# Fitting a nanobody to an MbtH domain protein

The starting design is a 122-residue nanobody that lays its third binding loop, CDR3, along strands of the target, an MbtH domain protein from unclassified Hyphomicrobiales.

Starting design: QVQLVESGGGSVQPGGSLRLSCVVSGYTYSIFYMGWFRQVPGKGLEWVSGINTRDGKTYYADSVKGRFTISQDNAKNTVYLQMNSLKPEDTAMYYCAASLSEGSYYYAYSYWGKGTQVTVSS

Target: MSDLVQFLCKGDHPVEASSRHKTREALKERIADGHVQIKFTDTRGGTEIGVPVDRNRSDLRGIENDNGSAEIKLVGDLTLDYVPVTCFARIDLATLQGEGHLEVR

This is the structural model for those sequences.
Amino acid sequence: MSDLVQFLCKGDHPVEASSRHKTREALKERIADGHVQIKFTDTRGGTEIGVPVDRNRSDLRGIENDNGSAEIKLVGDLTLDYVPVTCFARIDLATLQGEGHLEVR
Amino acid sequence: QVQLVESGGGSVQPGGSLRLSCVVSGYTYSIFYMGWFRQVPGKGLEWVSGINTRDGKTYYADSVKGRFTISQDNAKNTVYLQMNSLKPEDTAMYYCAASLSEGSYYYAYSYWGKGTQVTVSS
């Protein structure tokens, strides 16, 4: 199994929601498009992945309903280095940063 | 969301040919690479071929170089895999996949089709 995948499966890792403009509105647009770029920042050069937003497993109320929640929770499936994984990320809406990890499927 | 639908699989004798198609729909703006993968039951995924959707550059696994050709038709939102000189070891479920990463052509694939079966036997 990929060393990168093994690393990102252990514990929580710092992440940011990566976008050209890095604004709350841009993040909202990416979620509407169906996927969010998530960057794990504790790897050499960073690890940026496109995470398809699974609306059944994600909590998007903080950004879609503007209900005062300070964060969203993104969940989505992809492959990384040939390994099927689920990405879990909690994103602070004030900073667009947070914590995340992978789980092997 | 992006949706990928493969077709064109089937049974063929060794030395034969098949052409797989992958129709892409939904929000395709963020796709950097389209790829073909294959899987034999009980084995891991194997990357077969990829194409950069922006510049058209193509990439192949050593096991298929010279026999398989990936191409795209942007007007039809379709990616093809022409498979020539097929061998029994090419028997697998073939999957189309889309990468949202600008990096390497095999790195991370976010959207996947359901697959189409290719069987090569006498």
């Amino acid at each position: 199994m990929s060393d990168l995948v093994q690393f990102l499966c252990k514990g929580d890792h710092p992440v940011e929601a990566s976008s050209r403009h890095k604004t709350r509105e841009a993040l909202k647009e990416r979620i509407a498009d169906g996927h969010v770029q998530i960057k794990f920042t504790d790897t050499r050069g960073g690890t940026e992945i496109g995470v398809p937003v699974d609306r059944n497993r994600s909590d998007l109320r903080g950004i879609e309903n503007d209900n005062g929640s300070a964060e969203i929770k993104l969940v989505g499936d992809l492959t990384l280095d040939y390994v099927p994984v689920t990405c879990f990320a909690r994103i602070d809406l004030a900073t667009l940063q947070g914590e995340g990890h992978l789980e092997v499927r | 969301q992006v949706q990928l639908v493969e077709s064109g699989g089937g049974s063929v004798q060794p030395g034969g040919s098949l052409r797989l198609s992958c129709v892409v729909s939904g929000y395709t703006y963020s796709i950097f690479y389209m790829g073909w993968f294959r899987q034999v039951p009980g084995k891991g995924l194997e990357w077969v071929s990829g194409i950069n959707t922006r510049d058209g550059k193509t990439y192949y696994a050593d096991s298929v170089k010279g026999r398989f050709t990936i191409s795209q038709d942007n007007a039809k939102n379709t990616v093809y895999l022409q498979m020539n000189s097929l061998k029994p070891e090419d028997t697998a479920m073939y999957y189309c996949a889309a990468s949202l990463s600008e990096g390497s052509y095999y790195y991370a694939y976010s959207y996947w089709g359901k697959g189409t079966q290719v069987t090569v036997s006498s």

Residues are numbered sequentially along each chain, without an antibody scheme. The binder's Tyr107 and Tyr109 form backbone hydrogen bonds with target Asp81 and Thr79, while binder Leu100, Ser110 and Tyr111 cover target His35, Gly50 and Pro52. The N-terminus and CDR1 lie near target Asp33, and the framework rests against target Tyr82.

All structures and outcomes here are computed predictions, not measurements. Each trial alters the best design so far, called the working design, and is compared with it.

## CDR3 along the target's strands

Trial 1. Is Y107R, in CDR3, a predicted upgrade?

Result: Yes, an upgrade. Tyrosine lies against target Leu80. Arginine gives up that contact, keeps the backbone hydrogen bond with target Asp81, and adds packing and a salt bridge to the same residue. Pairing opposite charges probably explains the gain, and Arg107 joins the working design.

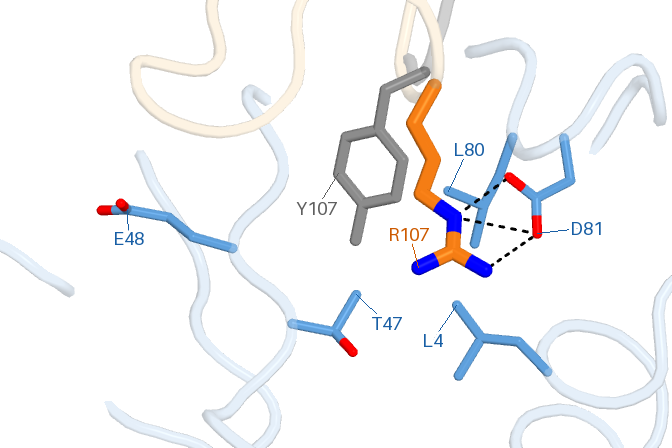
Y107R near target Leu80 and Asp81, with the old side chain in gray, the new one in orange and target residues in blue. These views use one predicted model apiece and draw its polar contacts as dashes; the description keeps to bonds found in a majority of the models.

Trial 2. Would the R107K variant be expected to bind better or worse than the working design?

Result: Worse. Lysine retains the backbone bond and packing with target Asp81 but forms no salt bridge. Positive charge alone seems insufficient; arginine's longer reach and forked tip may suit this carboxylate better. Arg107 stays.

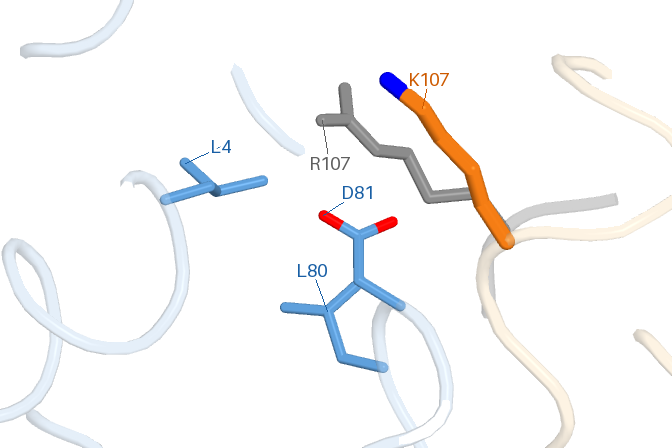
R107K beside target Leu4, Leu80 and Asp81.

Trial 3. In which direction does L100N, early in CDR3, push predicted binding?

Result: Downward. Like leucine, asparagine touches target His35 and Gly50 and bonds through its backbone to target Gln37. It even adds a hydrogen bond to His35, and contacts appear elsewhere, though binder Tyr27 stops packing against target Asp33. The cost of burying a polar amide may outweigh the additions, and Leu100 remains.

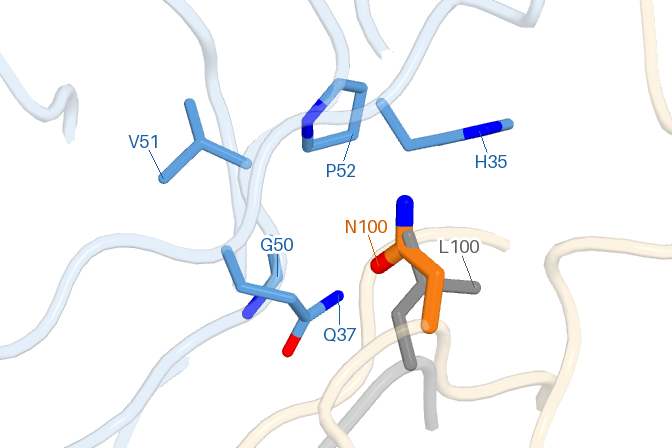
L100N among target His35, Gln37 and Gly50.

Trial 4. If L100M went into the binder, would the modelled complex be more or less stable?

Result: About equally stable. Methionine preserves the contacts with target His35 and Gln37 but loses the one with Gly50. Set beside asparagine, this suggests that nonpolar character matters more than exact shape. The change is not adopted.

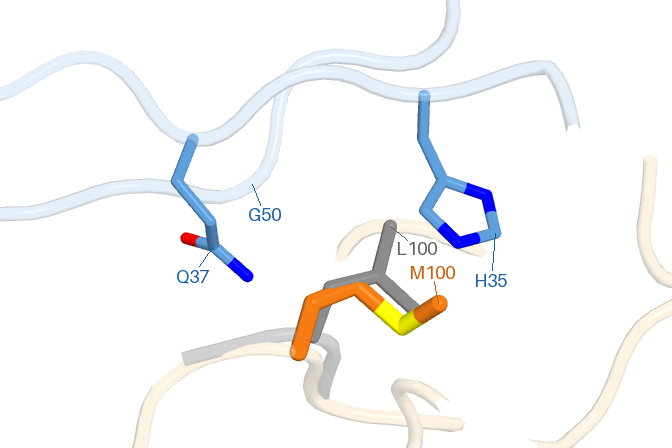
L100M with target His35, Gln37 and Gly50.

Trial 5. Will S110A, late in CDR3, let the binder engage the target more strongly?

Result: No, about as strongly in the prediction. Alanine still rests on target Pro52 but lacks serine's hydrogen bond to the backbone of target Gly50. Binder Ser101 picks up a bond to that backbone, which may compensate. Ser110 stays.

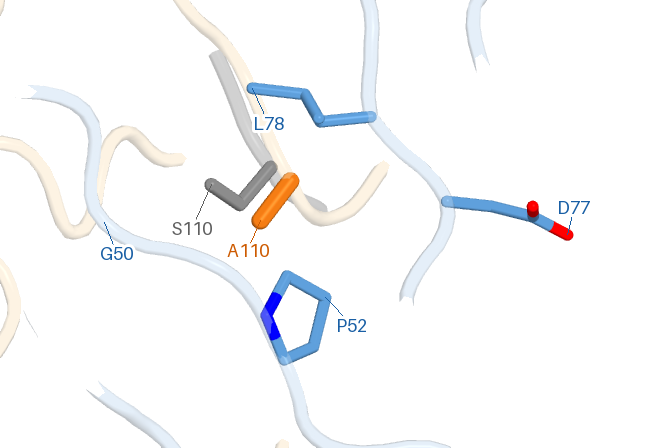
S110A next to target Gly50 and Pro52.

Trial 6. Is the CDR3 pair S101A and Y109M a predicted upgrade?

Result: Yes, an upgrade. Binder position 101 trades a hydrogen bond to the backbone of target Glu48 for packing against Glu48 and Ile49, while position 109 keeps its backbone bond with target Thr79. Binder Glu102 and Ser104 gain hydrogen bonds to Glu48, and binder Ala108 meets Ile49, although framework Trp47 loses touch with target Tyr82. The loop may be settling closer to the strand. Neither change can be credited alone, and both are carried forward.

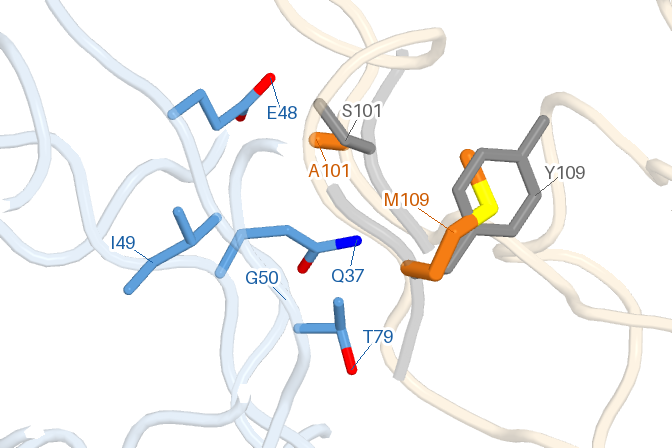
S101A and Y109M with target Glu48, Ile49 and Thr79.

## CDR1 and the target's helix

Trial 7. Would the Y27R variant be expected to bind better or worse than the working design?

Result: Better. In CDR1, tyrosine leans on target Asp33 and His35. Arginine lets go of His35 but stays against Asp33 and forms a salt bridge with it. Matching an acidic side chain is again the likely benefit, and Arg27 enters the working design.

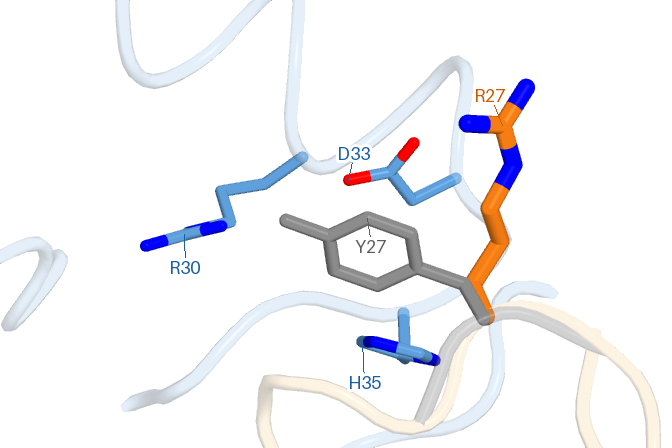
Y27R facing target Arg30, Asp33 and His35.

## Around CDR3 and out to CDR2

Trial 8. In which direction does Y111F, at the end of CDR3, push predicted binding?

Result: Steeply downward. The ring still sits on target Pro52, but without a hydroxyl it cannot hydrogen-bond to target His35. The backbone bond between binder Gln1 and target Asp33 also disappears. So large a loss from so small a change suggests that the hydroxyl anchors this region. Tyr111 is retained.

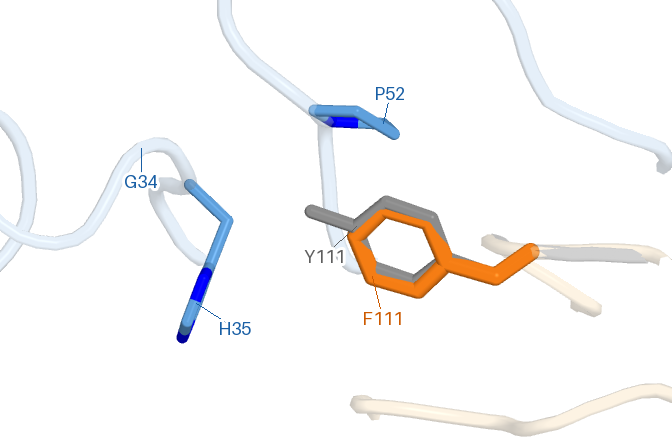
Y111F beside target Gly34, His35 and Pro52.

Trial 9. If E102L went into CDR3, would the modelled complex be more or less stable?

Result: Less stable. Binder Glu102 bonds through its backbone to target Glu48, whereas leucine only grazes that residue. Leucine has the same backbone atoms, so the side chain may act indirectly, through the loop's shape. Glu102 stays.

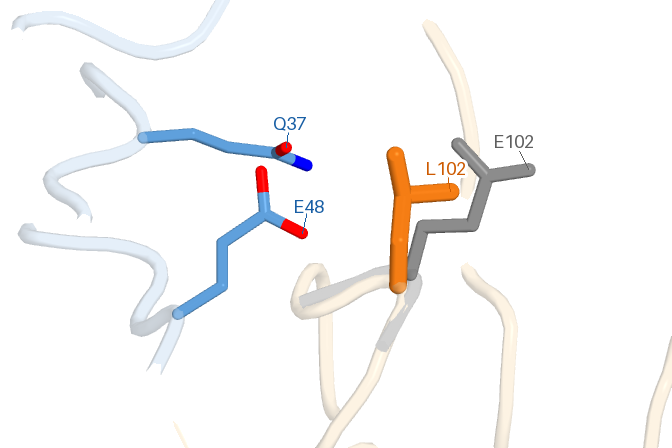
E102L near target Gln37 and Glu48.

Trial 10. Will R107G together with Y111R let the binder engage the target more strongly?

Result: No, predicted binding is far weaker. The changes remove the side chains that form the salt bridge to target Asp81 and the hydrogen bond to target His35. The variant cannot be placed reliably on the target, so its contacts are unknown, as is each change's share of the loss. Both are dropped.

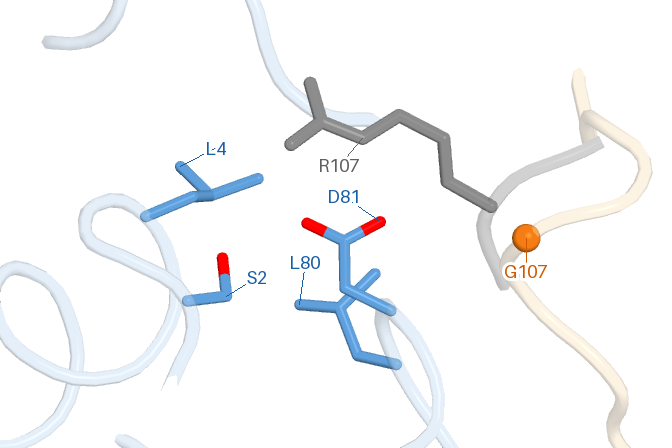
The R107G site with target Leu4, Leu80 and Asp81.

Trial 11. Is D55G, in CDR2, a predicted upgrade?

Result: No, more of a sidegrade. Neither residue makes lasting contact with the target, which probably explains the indifference. Binder Leu100 loses its backbone bond to target Gln37 at no evident cost. The working design keeps Asp55.

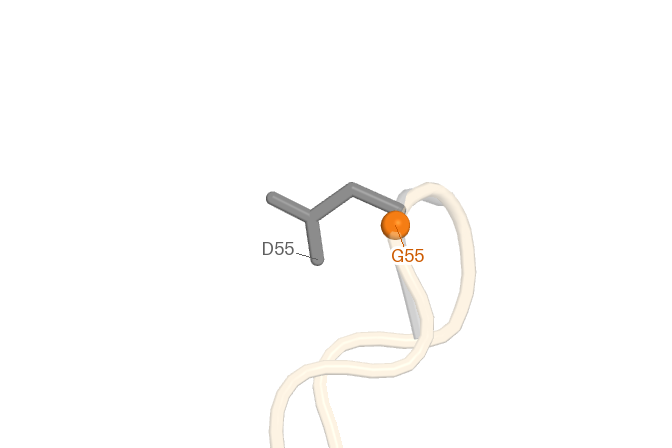
D55G, with no target residue close enough to show.

Trial 12. Would the R107E variant be expected to bind better or worse than the working design?

Result: Far worse. The backbone bond with target Asp81 survives, but the salt bridge gives way to neighboring negative charges, which likely repel. Binder Ala108 also leaves target Ile49, and binder Glu102 exchanges its bond to target Glu48 for a salt bridge with target Arg20. Arg107 remains.

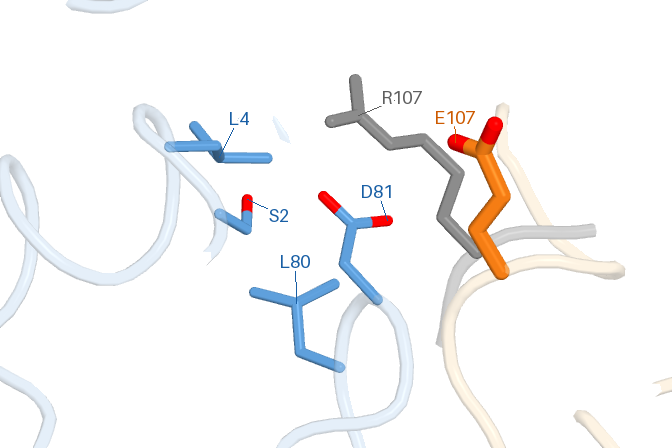
R107E beside target Leu80 and Asp81.

Trial 13. In which direction does S104H, midway along CDR3, push predicted binding?

Result: Nowhere; it stays about level. Serine hydrogen-bonds to the backbone of target Glu48, while histidine merely brushes target Gly46, and binder Glu102 ends up near the like charge of Glu48. These contacts do not explain the even outcome. Ser104 is kept.

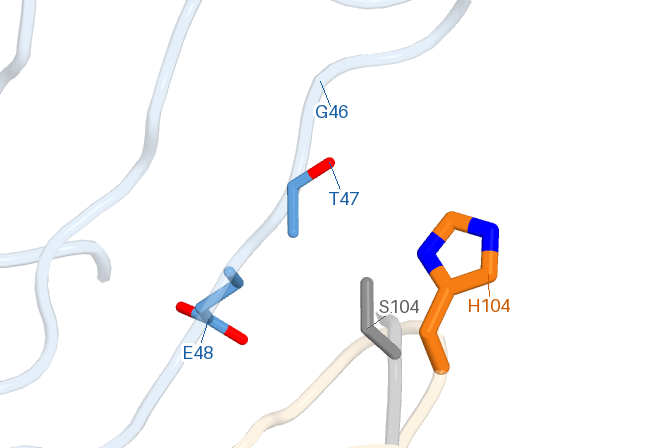
S104H alongside target Gly46, Thr47 and Glu48.

## The CDR1 edge

Trial 14. If S30N went into CDR1, would the modelled complex be more or less stable?

Result: About equally stable. In the working design, serine only skims target Arg30, His35 and Gln37. The larger asparagine settles against Gln37, but that contact apparently adds little. Binder Ser30 stays.

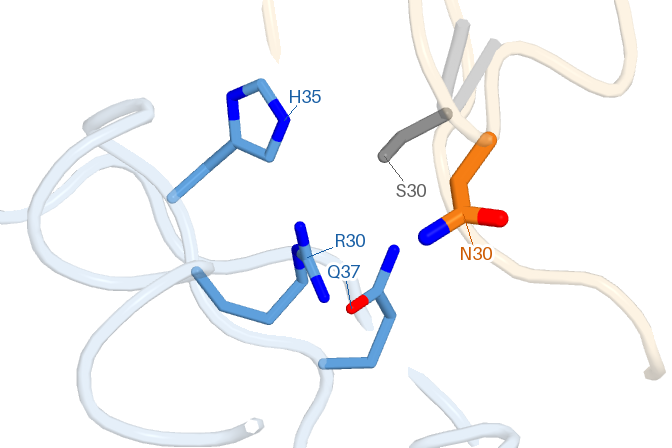
S30N near target Arg30, His35 and Gln37.

Trial 15. Will the neighboring change Y29Q let the binder engage the target more strongly?

Result: No, it is predicted to engage about as strongly. Tyrosine lies against target Arg30, while glutamine finds no consistent partner, so the ring's contact seems dispensable. The working design retains Tyr29.

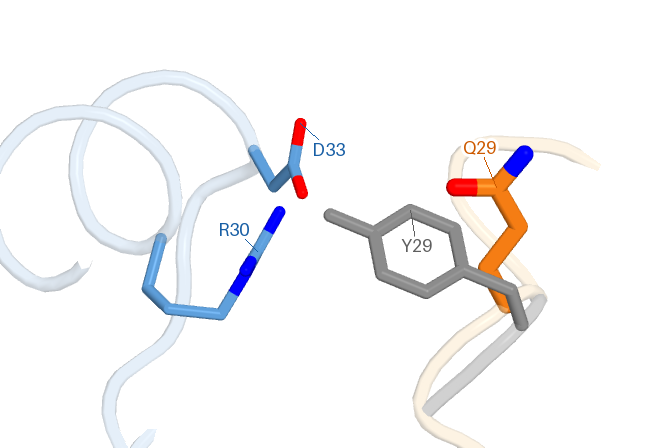
Y29Q with target Arg30 and Asp33.

## Late CDR3 and the target's acidic sites

Trial 16. Is R107S combined with S110W a predicted upgrade?

Result: No, a large downgrade. Serine cannot replace arginine's salt bridge to target Asp81, and tryptophan may be too bulky for the spot beside target Gly50 and Pro52. No trustworthy arrangement of the complex emerges, so crowding remains a guess and the effects cannot be separated. Neither change is kept.

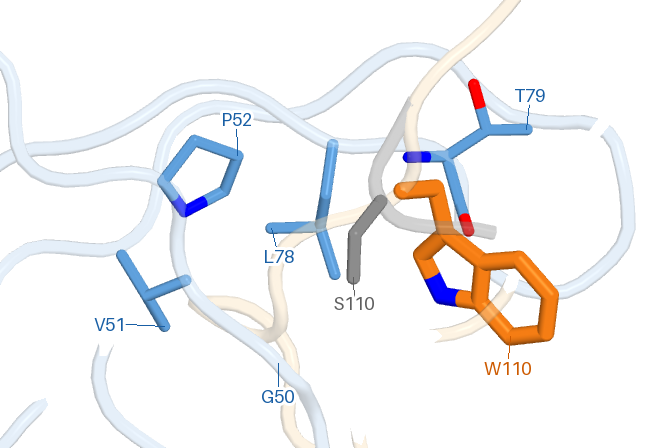
S110W, with the variant overlaid on the earlier design's pose, near target Gly50, Pro52 and Leu78.

Trial 17. Would a variant with A108T and M109Y be expected to bind better or worse than the working design?

Result: Neither; about the same. Threonine swaps alanine's contact with target Ile49 for one with target Leu80 and a hydrogen bond to the backbone of target Thr79. Binder position 109 pairs with that backbone whichever side chain it carries. Gains and losses may cancel, and Ala108 and Met109 stay.

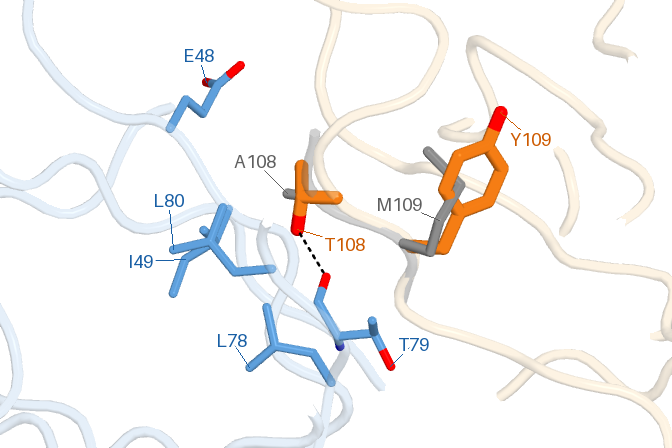
A108T and M109Y with target Ile49, Thr79 and Leu80.

Trial 18. In which direction do R27Y and R107Y, which restore the starting tyrosines, push predicted binding?

Result: Sharply downward. Binder Tyr27 still touches target Asp33, but binder Tyr107 hardly reaches target Asp81, and neither can form a salt bridge. Backbone bonds from binder Gln1, Glu102 and position 107 vanish too. The loss agrees with the separate gains in trials 1 and 7, and both arginines stay.

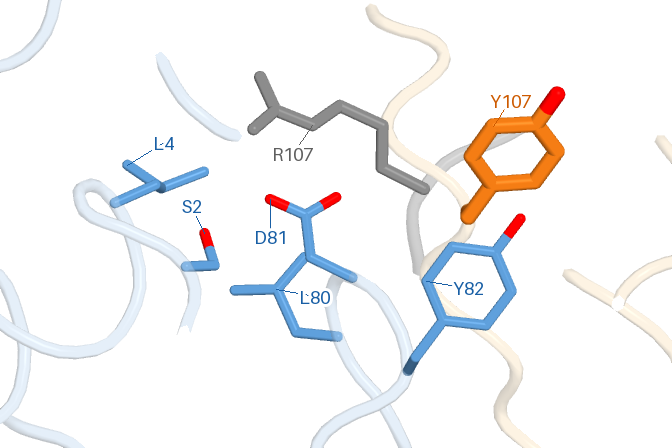
R107Y near target Leu80, Asp81 and Tyr82.

## The whole interface

The best design overall carries Y27R, S101A, Y107R and Y109M. It is predicted to bind far better than the starting design, and its interface is modelled with confidence.

Final design: QVQLVESGGGSVQPGGSLRLSCVVSGRTYSIFYMGWFRQVPGKGLEWVSGINTRDGKTYYADSVKGRFTISQDNAKNTVYLQMNSLKPEDTAMYYCAASLAEGSYYRAMSYWGKGTQVTVSS

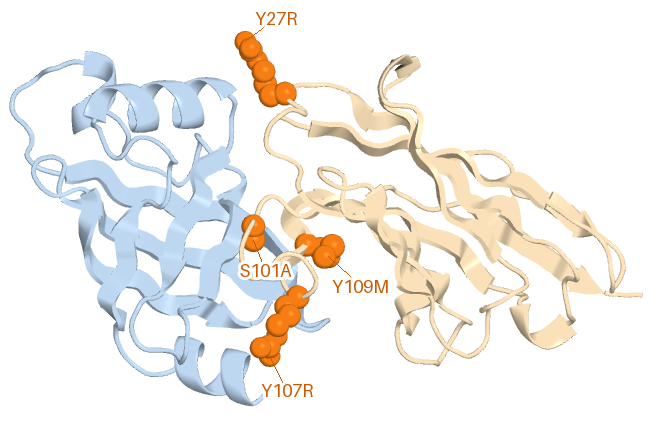
The final complex, with the target in pale blue, the binder in pale orange and side chains that differ from the start as orange spheres.

For this target, the predictions favor arginine at binder positions 27 and 107, paired with target Asp33 and Asp81. Between those sites, they favor tyrosine at binder position 111, its hydroxyl bonded to target His35, and a nonpolar residue such as leucine or methionine at 100. CDR3 appears to do best lying close along target Glu48, Ile49 and Thr79, with binder Glu102 retained and Ala101 and Met109 supported only as a pair. Framework Phe37, Leu45 and Trp47 meet target Tyr82, though no trial varies them.

Binder positions 29, 30, 55 and 104 tolerate the replacements tried, as does 110 with alanine. The predictions argue against lysine and especially glutamate at 107, phenylalanine at 111, asparagine at 100 and leucine at 102, while the case against a bulky residue at 110 remains uncertain.